# A minibinder for a Salinisphaera FkbM methyltransferase domain

The binder covers a surface of exposed hydrophobic side chains, spread over strands and a neighbouring helix and bordered by arginines. This surface belongs to the methyltransferase FkbM domain-containing protein of Salinisphaera hydrothermalis, and the binder is a helical chain of 67 residues. All structures and outcomes here are computed; none comes from an experiment.

Target sequence: MQVGANDGVHFDNLFALVSNDKCRGLVVEPLEYYFEKLERHYAGFPNIQPIRCAIHESESTAVVYHIDPDSLDSFPPWFAGLGSFDREHLIRAGVAPEQIAAEQVDCMPLTRLIEDYRLPRVDLLQIDTEGYDAEIVKSIDFQQYPPRIIKYEQTHLSPADVQDTRRLLRDNGYRVLTQGNDCVALRLE

Starting binder: SLPVIILRFIRFLEPPEGAKLTEKELQDFFKFLEKEFDLKSEDDKKDFKLLIQDFTAMWEKAKRRAQ

Here is the predicted structure of the unmutated complex.
Amino acid sequence: MQVGANDGVHFDNLFALVSNDKCRGLVVEPLEYYFEKLERHYAGFPNIQPIRCAIHESESTAVVYHIDPDSLDSFPPWFAGLGSFDREHLIRAGVAPEQIAAEQVDCMPLTRLIEDYRLPRVDLLQIDTEGYDAEIVKSIDFQQYPPRIIKYEQTHLSPADVQDTRRLLRDNGYRVLTQGNDCVALRLE
Amino acid sequence: SLPVIILRFIRFLEPPEGAKLTEKELQDFFKFLEKEFDLKSEDDKKDFKLLIQDFTAMWEKAKRRAQ
């Protein structure tokens, strides 16, 4: 399962897994501009389902701030798919206020998404939500749907959120390791 | 890379029917994990040591049940 999947091209290191006929998964992207690209990218992969929503435990809709598509040519390619519930995140990343667009998007709790799409288990949860990763980790039902592997980005988290997230994962049977800007949490049982 | 970590991790948790995990395969996986992660902070070193212990314990249980 991938949250914040963008257009599904090379910023997503899951391609080798999704090319395996035995892999079934969800790829979640709230923004219409990127969701349309995501759908085209996965059109040849019947076991992978693109879903247009944001993950949120309490809201049914939210505003996602992103780079206005008309301004994308002014940025390096790795800015594609930069989106956040926090407008200030984009400002800190170097996006000018006039280059920021806002889109109201549908939201769904993580557990409801797993259940509605009938995932029997979660082997991988990959999170790249540009600063909401800790909240998504906190929303995991570790009793019913514990992911075997969780990948999340810690670069945009406060020091308190970094430590609280590692502690939560350790308390739920994960060993948490760093790989560049990412944390990988592994659970054996 | 993350895909390789995932495939090998799942391989050790749910080996194919009739497959036996060797000690060499387990040690090769530990060397692979050591290369994949930064292991610079004390927290990372501690978690890695515990992960190695967890895998070793799981492998020993699986070996005993196969006997």
């Amino acid at each position: 399962m991938q949250v914040g999947a963008n257009d599904g091209v090379h910023f997503d290191n899951l391609f080798a897994l999704v090319s395996n006929d035995k892999c079934r998964g969800l790829v979640v992207e709230p923004l219409e501009y990127y969701f349309e690209k995501l759908e085209r990218h996965y059109a040849g992969f019947p076991n992978i389902q693109p879903i247009r929503c944001a993950i949120h435990e309490s809201e049914s809709t939210a505003v996602v701030y992103h780079i206005d598509p008309d301004s994308l040519d002014s940025f390096p390619p790795w800015f594609a798919g930069l989106g956040s519930f926090d407008r200030e995140h984009l400002i800190r990343a170097g996006v000018a206020p006039e280059q920021i667009a806002a889109e109201q998007v549908d939201c769904m709790p993580l557990t409801r998404l797993i259940e509605d799409y009938r995932l029997p288990r979660v082997d991988l949860l990959q999170i790249d939500t540009e600063g909401y990763d800790a909240e998504i980790v906190k929303s995991i039902d570790f009793q019913q749907y514990p992911p075997r592997i969780i990948k999340y980005e810690q670069t945009h988290l406060s020091p308190a959120d970094v430590q609280d997230t590692r502690r939560l994962l350790r308390d739920n049977g994960y060993r948490v390791l760093t790989q560049g800007n990412d944390c990988v949490a592994l659970r054996l049982e | 890379s993350l895909p390789v970590i995932i495939l090998r991790f799942i391989r050790f948790l749910e080996p194919p029917e009739g497959a036996k995990l060797t000690e060499k395969e387990l040690q090769d996986f530990f060397k692979f994990l050591e290369k994949e992660f930064d292991l610079k902070s004390e927290d990372d070193k501690k978690d890695f040591k515990l992960l190695i212990q967890d895998f070793t314990a799981m492998w020993e249980k699986a070996k005993r049940r196969a006997q």

Each mutant is compared with the baseline, the best design up to that point. Changes always refer to the binder.

## Helix 1 and the loop before helix 4

The first mutant combines I6V and F9K in helix 1 with D38Q in the loop. Binder I6 rests on target L17, L124 and I149, F9 on I149 and L186 through L188, and D38 hydrogen-bonds to the backbone of T178 and G180. Predicted binding drops sharply. No reliable placement emerges, possibly because lysine brings charge into a hydrophobic patch, though its effect is not isolated.

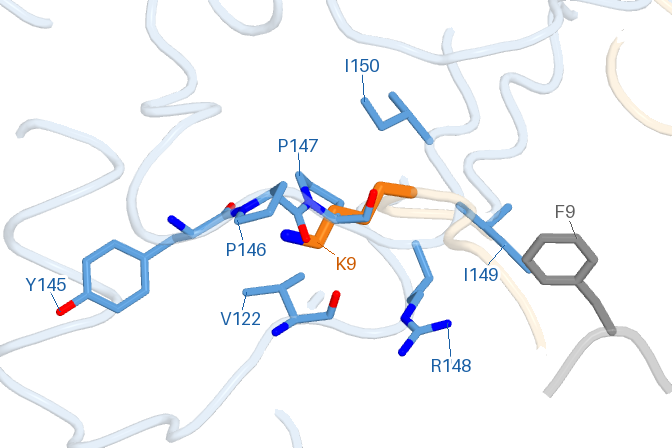
F9K overlaid on the baseline pose near target R148 and I149, with the old side chain gray, the new one orange and target residues blue. Here and below, any dashes link polar atoms that lie close in one sampled model; the description keeps to bonds found in a majority of the models.

F37L and D38Y alter the loop, where binder F37 lies against target L177, Q179 and V184 and D38 holds T178 and G180. Once both are in place, the binder is predicted to bind far more loosely. Its position becomes uncertain; leucine may underfill the phenylalanine's site, or tyrosine may crowd the loop.

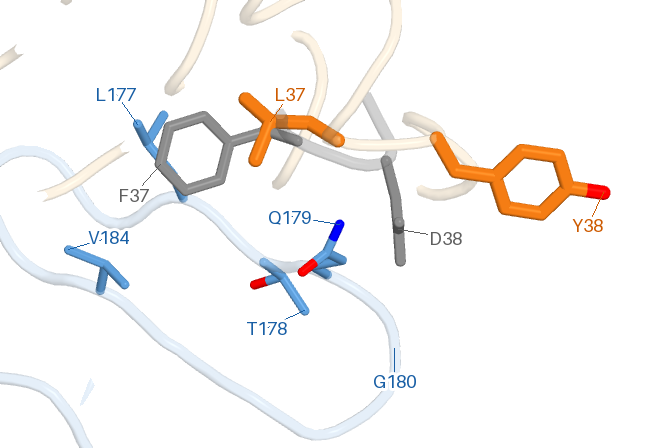
F37L and D38Y beside target L177, T178, Q179, G180 and V184.

Next come L13I, E36F and F37M. Binder L13 touches target R148 and L188, E36 hydrogen-bonds to Q179, and F37 covers L177 and V184. If these are applied, binding is expected to go down steeply. The model cannot settle on a pose. Phenylalanine lacks glutamate's hydrogen-bonding group and methionine lacks a flat ring, so either could weaken the hold around target Q179.

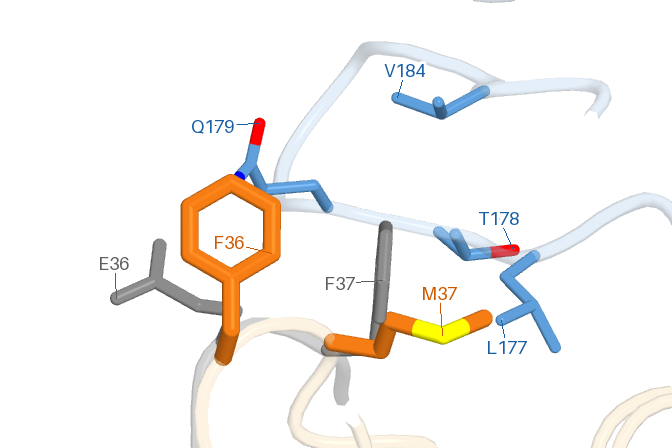
E36F and F37M overlaid on the baseline pose near target L177, Q179 and V184.

## The hydrophobic surface and its charged rim

I6L reshapes the side chain on target L17, L124 and I149, while F55H replaces a helix 4 ring on target L188. Binding falls heavily, per the model. Binder L6 keeps L124 and I149 but loses L17, and H55 only grazes L188. Poorer hydrophobic cover at both sites is a plausible cause.

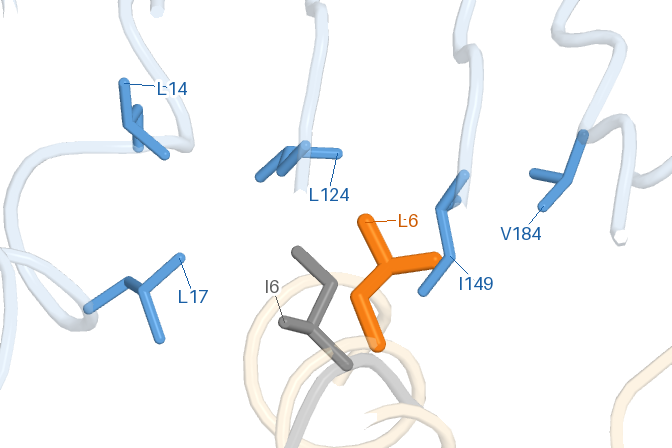
I6L among target L17, L124 and I149.

L2N, E36N and L51D replace the binder's contacts with target K151, Q179 and the R175/L186 pair, respectively. With these made, predicted binding is much looser. No dependable complex results. Aspartate beside target L186 would be costly to strip of water, although the other changes may contribute.

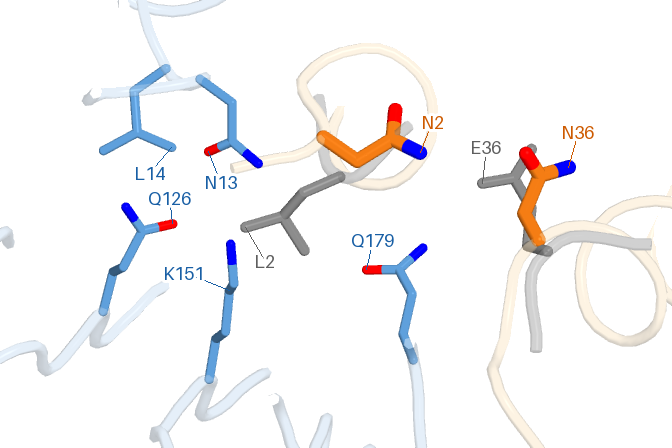
L2N and E36N overlaid on the baseline pose near target K151 and Q179.

L7A shortens a side chain on target L17, E14Q neutralizes the partner of target R121 and R148, and D38Q lengthens the residue on T178. If all are applied, modelled binding goes down. Binder A7 scarcely reaches L17, and neither glutamine keeps a stable contact. The lost loop hydrogen bonds may matter, but these losses cannot be separated.

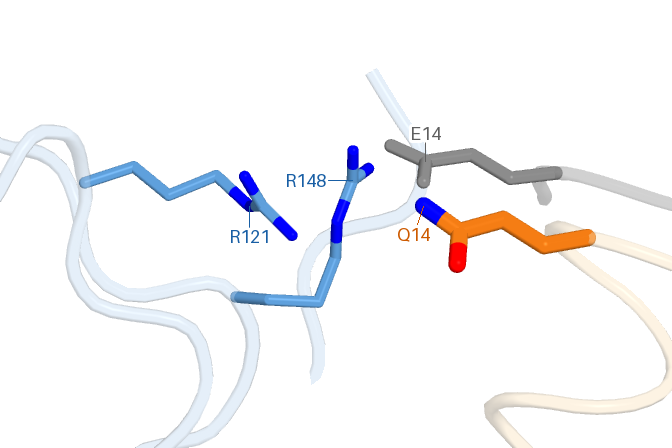
E14Q near target R121 and R148.

D47A and D54Y remove acids from helix 4. Binder D47 pairs with target R166 and R170 and hydrogen-bonds to the V176 backbone; D54 pairs with R175 and touches L188. Predicted binding drops greatly. The binder finds no convincing position, perhaps because alanine can supply none of D47's polar interactions.

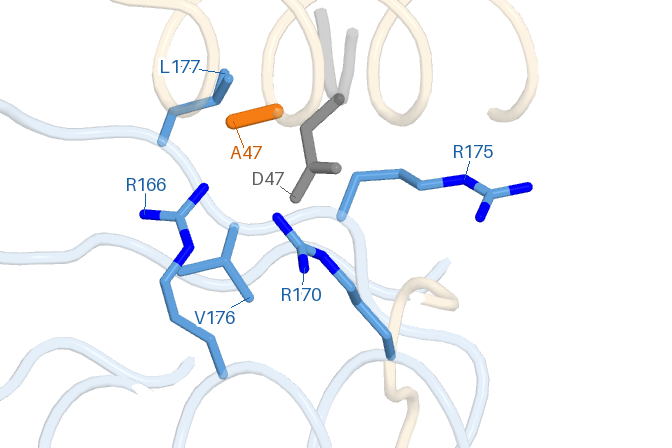
D47A overlaid on the baseline pose near target R166, R170 and V176.

E14F replaces the acid facing target R121 and R148, and D43E extends the one facing R170. Once changed, the binder is predicted to bind about as before, and the baseline stays. In a shifted pose, binder F14 rests on target D123 and E43 still pairs with R170. The salt bridges at position 14 therefore appear dispensable here.

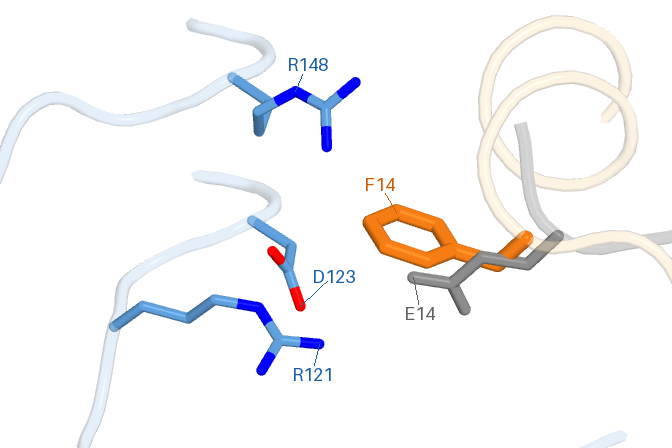
E14F near target R121, D123 and R148, with the old binder overlaid on the new pose.

L7N puts an amide where leucine touches target L17, and L51V shortens the residue on target R175 and L186. If both are made, computed binding stays roughly flat, leaving the baseline unchanged. The pose shifts and binder N7 hardly meets L17, but V51 keeps both partners and adds L177. Remaining hydrophobic may be what counts at position 51.

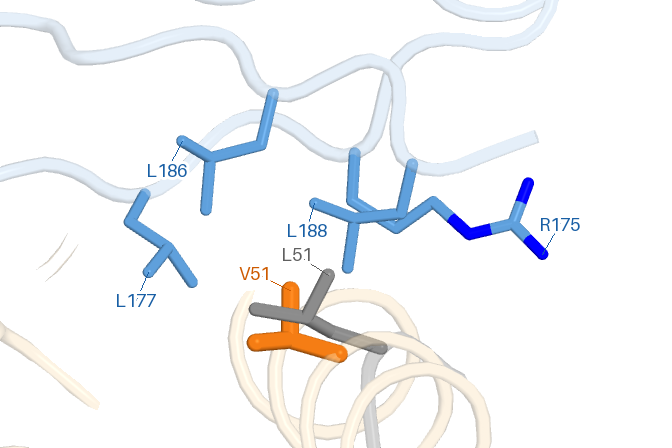
L51V among target R175, L177 and L186.

## Helix 4 and its flanking contacts

D47L replaces the acid between target R166 and R170, while F48V removes a ring from target L177. Binding drops steeply in the prediction. No trustworthy pose remains. Leucine cannot pair with arginine and valine offers less packing surface, so either change could be responsible.

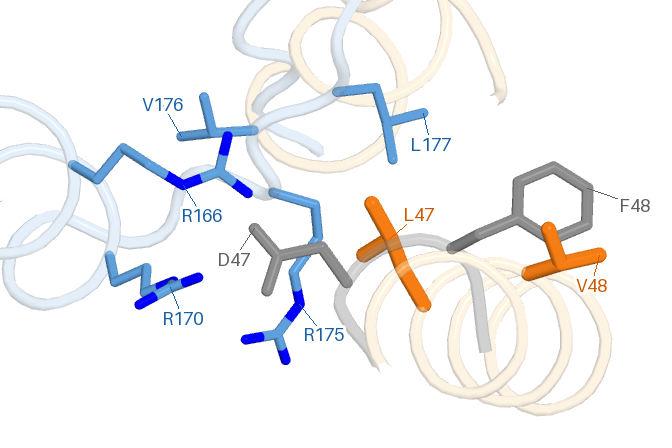
D47L and F48V overlaid on the baseline pose near target R166, R170 and L177.

L7I moves the branch point of the residue on target L17, and F55W enlarges the ring on target L188. With both in place, the binder is expected to bind more loosely. Binder I7 has no lasting contact, while W55 still covers L188. Since the L7N mutant tolerates weak contact with L17, these contacts do not fully explain the decline.

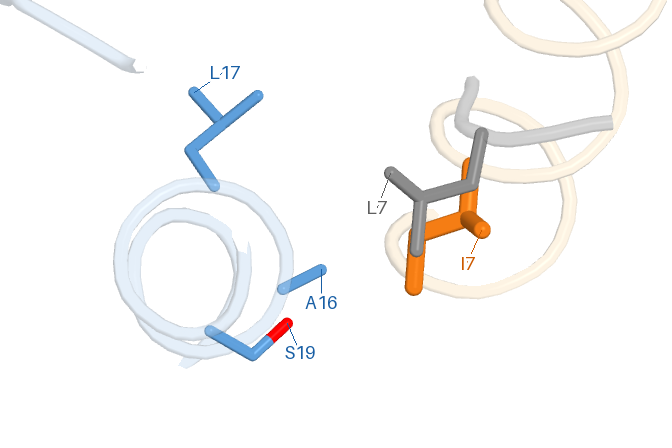
L7I near target A16, L17 and S19.

L50V trims the residue on target R175, and M58Y puts a ring where methionine meets target L188. If these are applied, predicted binding goes down. Both keep their partners, but binder F9, I10 and D38 lose their packing against target R187, R148 and T178, respectively. Small readjustments elsewhere may be the cost.

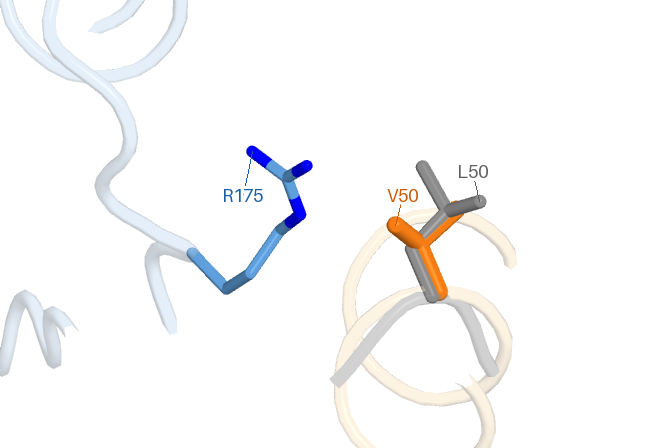
L50V beside target R175.

D38N neutralizes the loop residue on target T178 and G180, and L51E charges the position on target R175 and L186. Modelled binding falls sharply. The placement is unreliable, as in the L51D mutant, suggesting that a nearby arginine does not compensate for putting an acid against target L186.

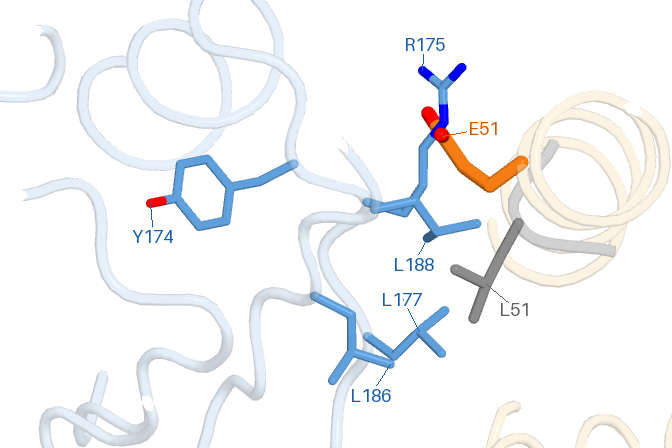
L51E overlaid on the baseline pose near target R175, L177 and L186.

D38N now accompanies D43E, altering the residues on target T178 and R170. Once both are introduced, predicted binding is far looser. Binder E43 pairs with both R166 and R170, but N38 loses the loop's hydrogen bonds and E14 its salt bridge to target R148. D43E was tolerated earlier, so the problem may depend on the combination.

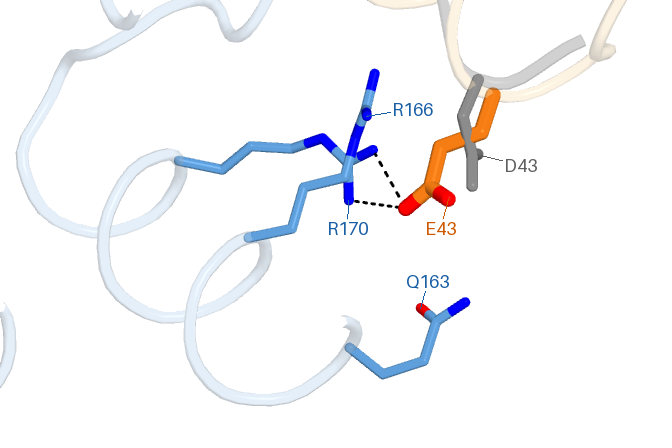
D43E near target Q163, R166 and R170.

D47E lengthens the acid on target R166, R170 and V176, while L51N makes the residue on target R175 and L186 polar. If both are applied, binding is expected to go down greatly. No pose is well supported. Position 47 may need aspartate's exact reach, although asparagine at 51 could equally explain the result.

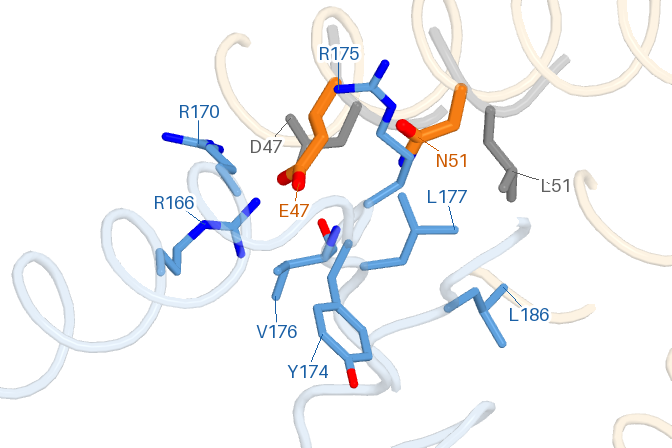
D47E and L51N overlaid on the baseline pose near target R166, R170, R175 and L186.

## Helix 1 along the target's N-terminal region

I6V shortens the residue on target L17, L124 and I149, and L7F enlarges its neighbour on L17. Predicted binding rises, and this mutant becomes the baseline. Binder V6 keeps the same partners, F7 reaches target N20 as well as L17, and L2 gains L124. The smaller and larger side chains may fit well together, though neither is tested alone.

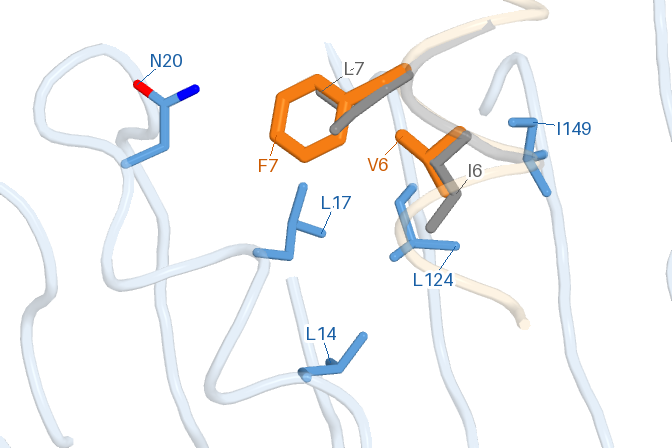
I6V and L7F among target L17, N20, L124 and I149.

R11F, P15S and D38N are added to this baseline. Binder R11 and P15 have no regular target partner, while D38 holds target T178 and G180. With these in place, the binder is predicted to bind more tightly, and all are carried forward. The pose shifts: binder F11 brushes target N20 and K22, S15 stays clear, and V4 meets L17. Binder N38 preserves the loop's hydrogen bonds, unlike in the D38N/D43E mutant, so its effect seems to depend on context. No single change can be credited.

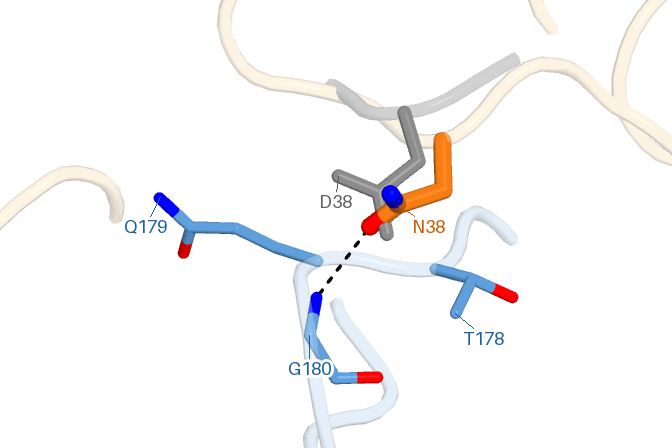
D38N beside target T178, Q179 and G180.

F7V shrinks the residue now on target L17, C23 and D123, and L50Y enlarges one on R175. D54Q neutralizes an acid that pairs with target R175 but also lies near E189. If these are applied, computed binding stays about level, and the baseline is retained. Binder V7 moves to target L124 and I149, Y50 keeps R175, and Q54 keeps L188. Relief of the repulsion from E189 may offset the lost salt bridge.

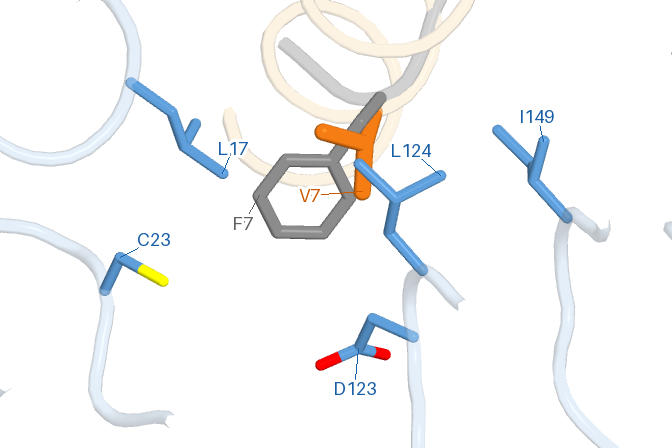
F7V near target L17, C23, D123, L124 and I149.

## The complete interface

The best design carries I6V, L7F, R11F, P15S and D38N. It is predicted to bind far better than the starting binder, with a confidently modelled interface.

Final binder: SLPVIVFRFIFFLESPEGAKLTEKELQDFFKFLEKEFNLKSEDDKKDFKLLIQDFTAMWEKAKRRAQ

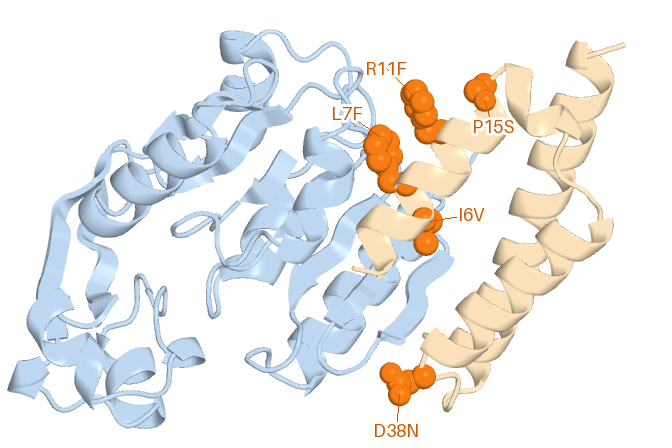
The final complex, with the target pale blue, the binder pale orange and side chains that differ from the start as orange spheres.

The predictions favor hydrophobic cover across this target's strands and adjoining helix, though changes made in groups leave individual preferences uncertain. In helix 1, binder V4, V6, F7 and I10 cover target L17, I149, L186 and L188, with some latitude at position 7. Binder F37 and F48 lie on target L177, and F55 and M58 on L188; every mutant replacing one of them fares worse. Position 51 favors a nonpolar side chain, leucine or valine, against target L186.

Around this core, the predictions favor short acids at binder 44 and 47 facing target R166 and R170, supported by an acid at 43. The loop is best served by E36 bonding to target Q179, and by aspartate or, in a suitable context, asparagine at 38 along the T178 and G180 backbone. The acids at binder 14 and 54 appear more replaceable. Changes to avoid are polar residues at 51, longer side chains at 38, and replacements for D47 or the binder phenylalanines at 37, 48 and 55.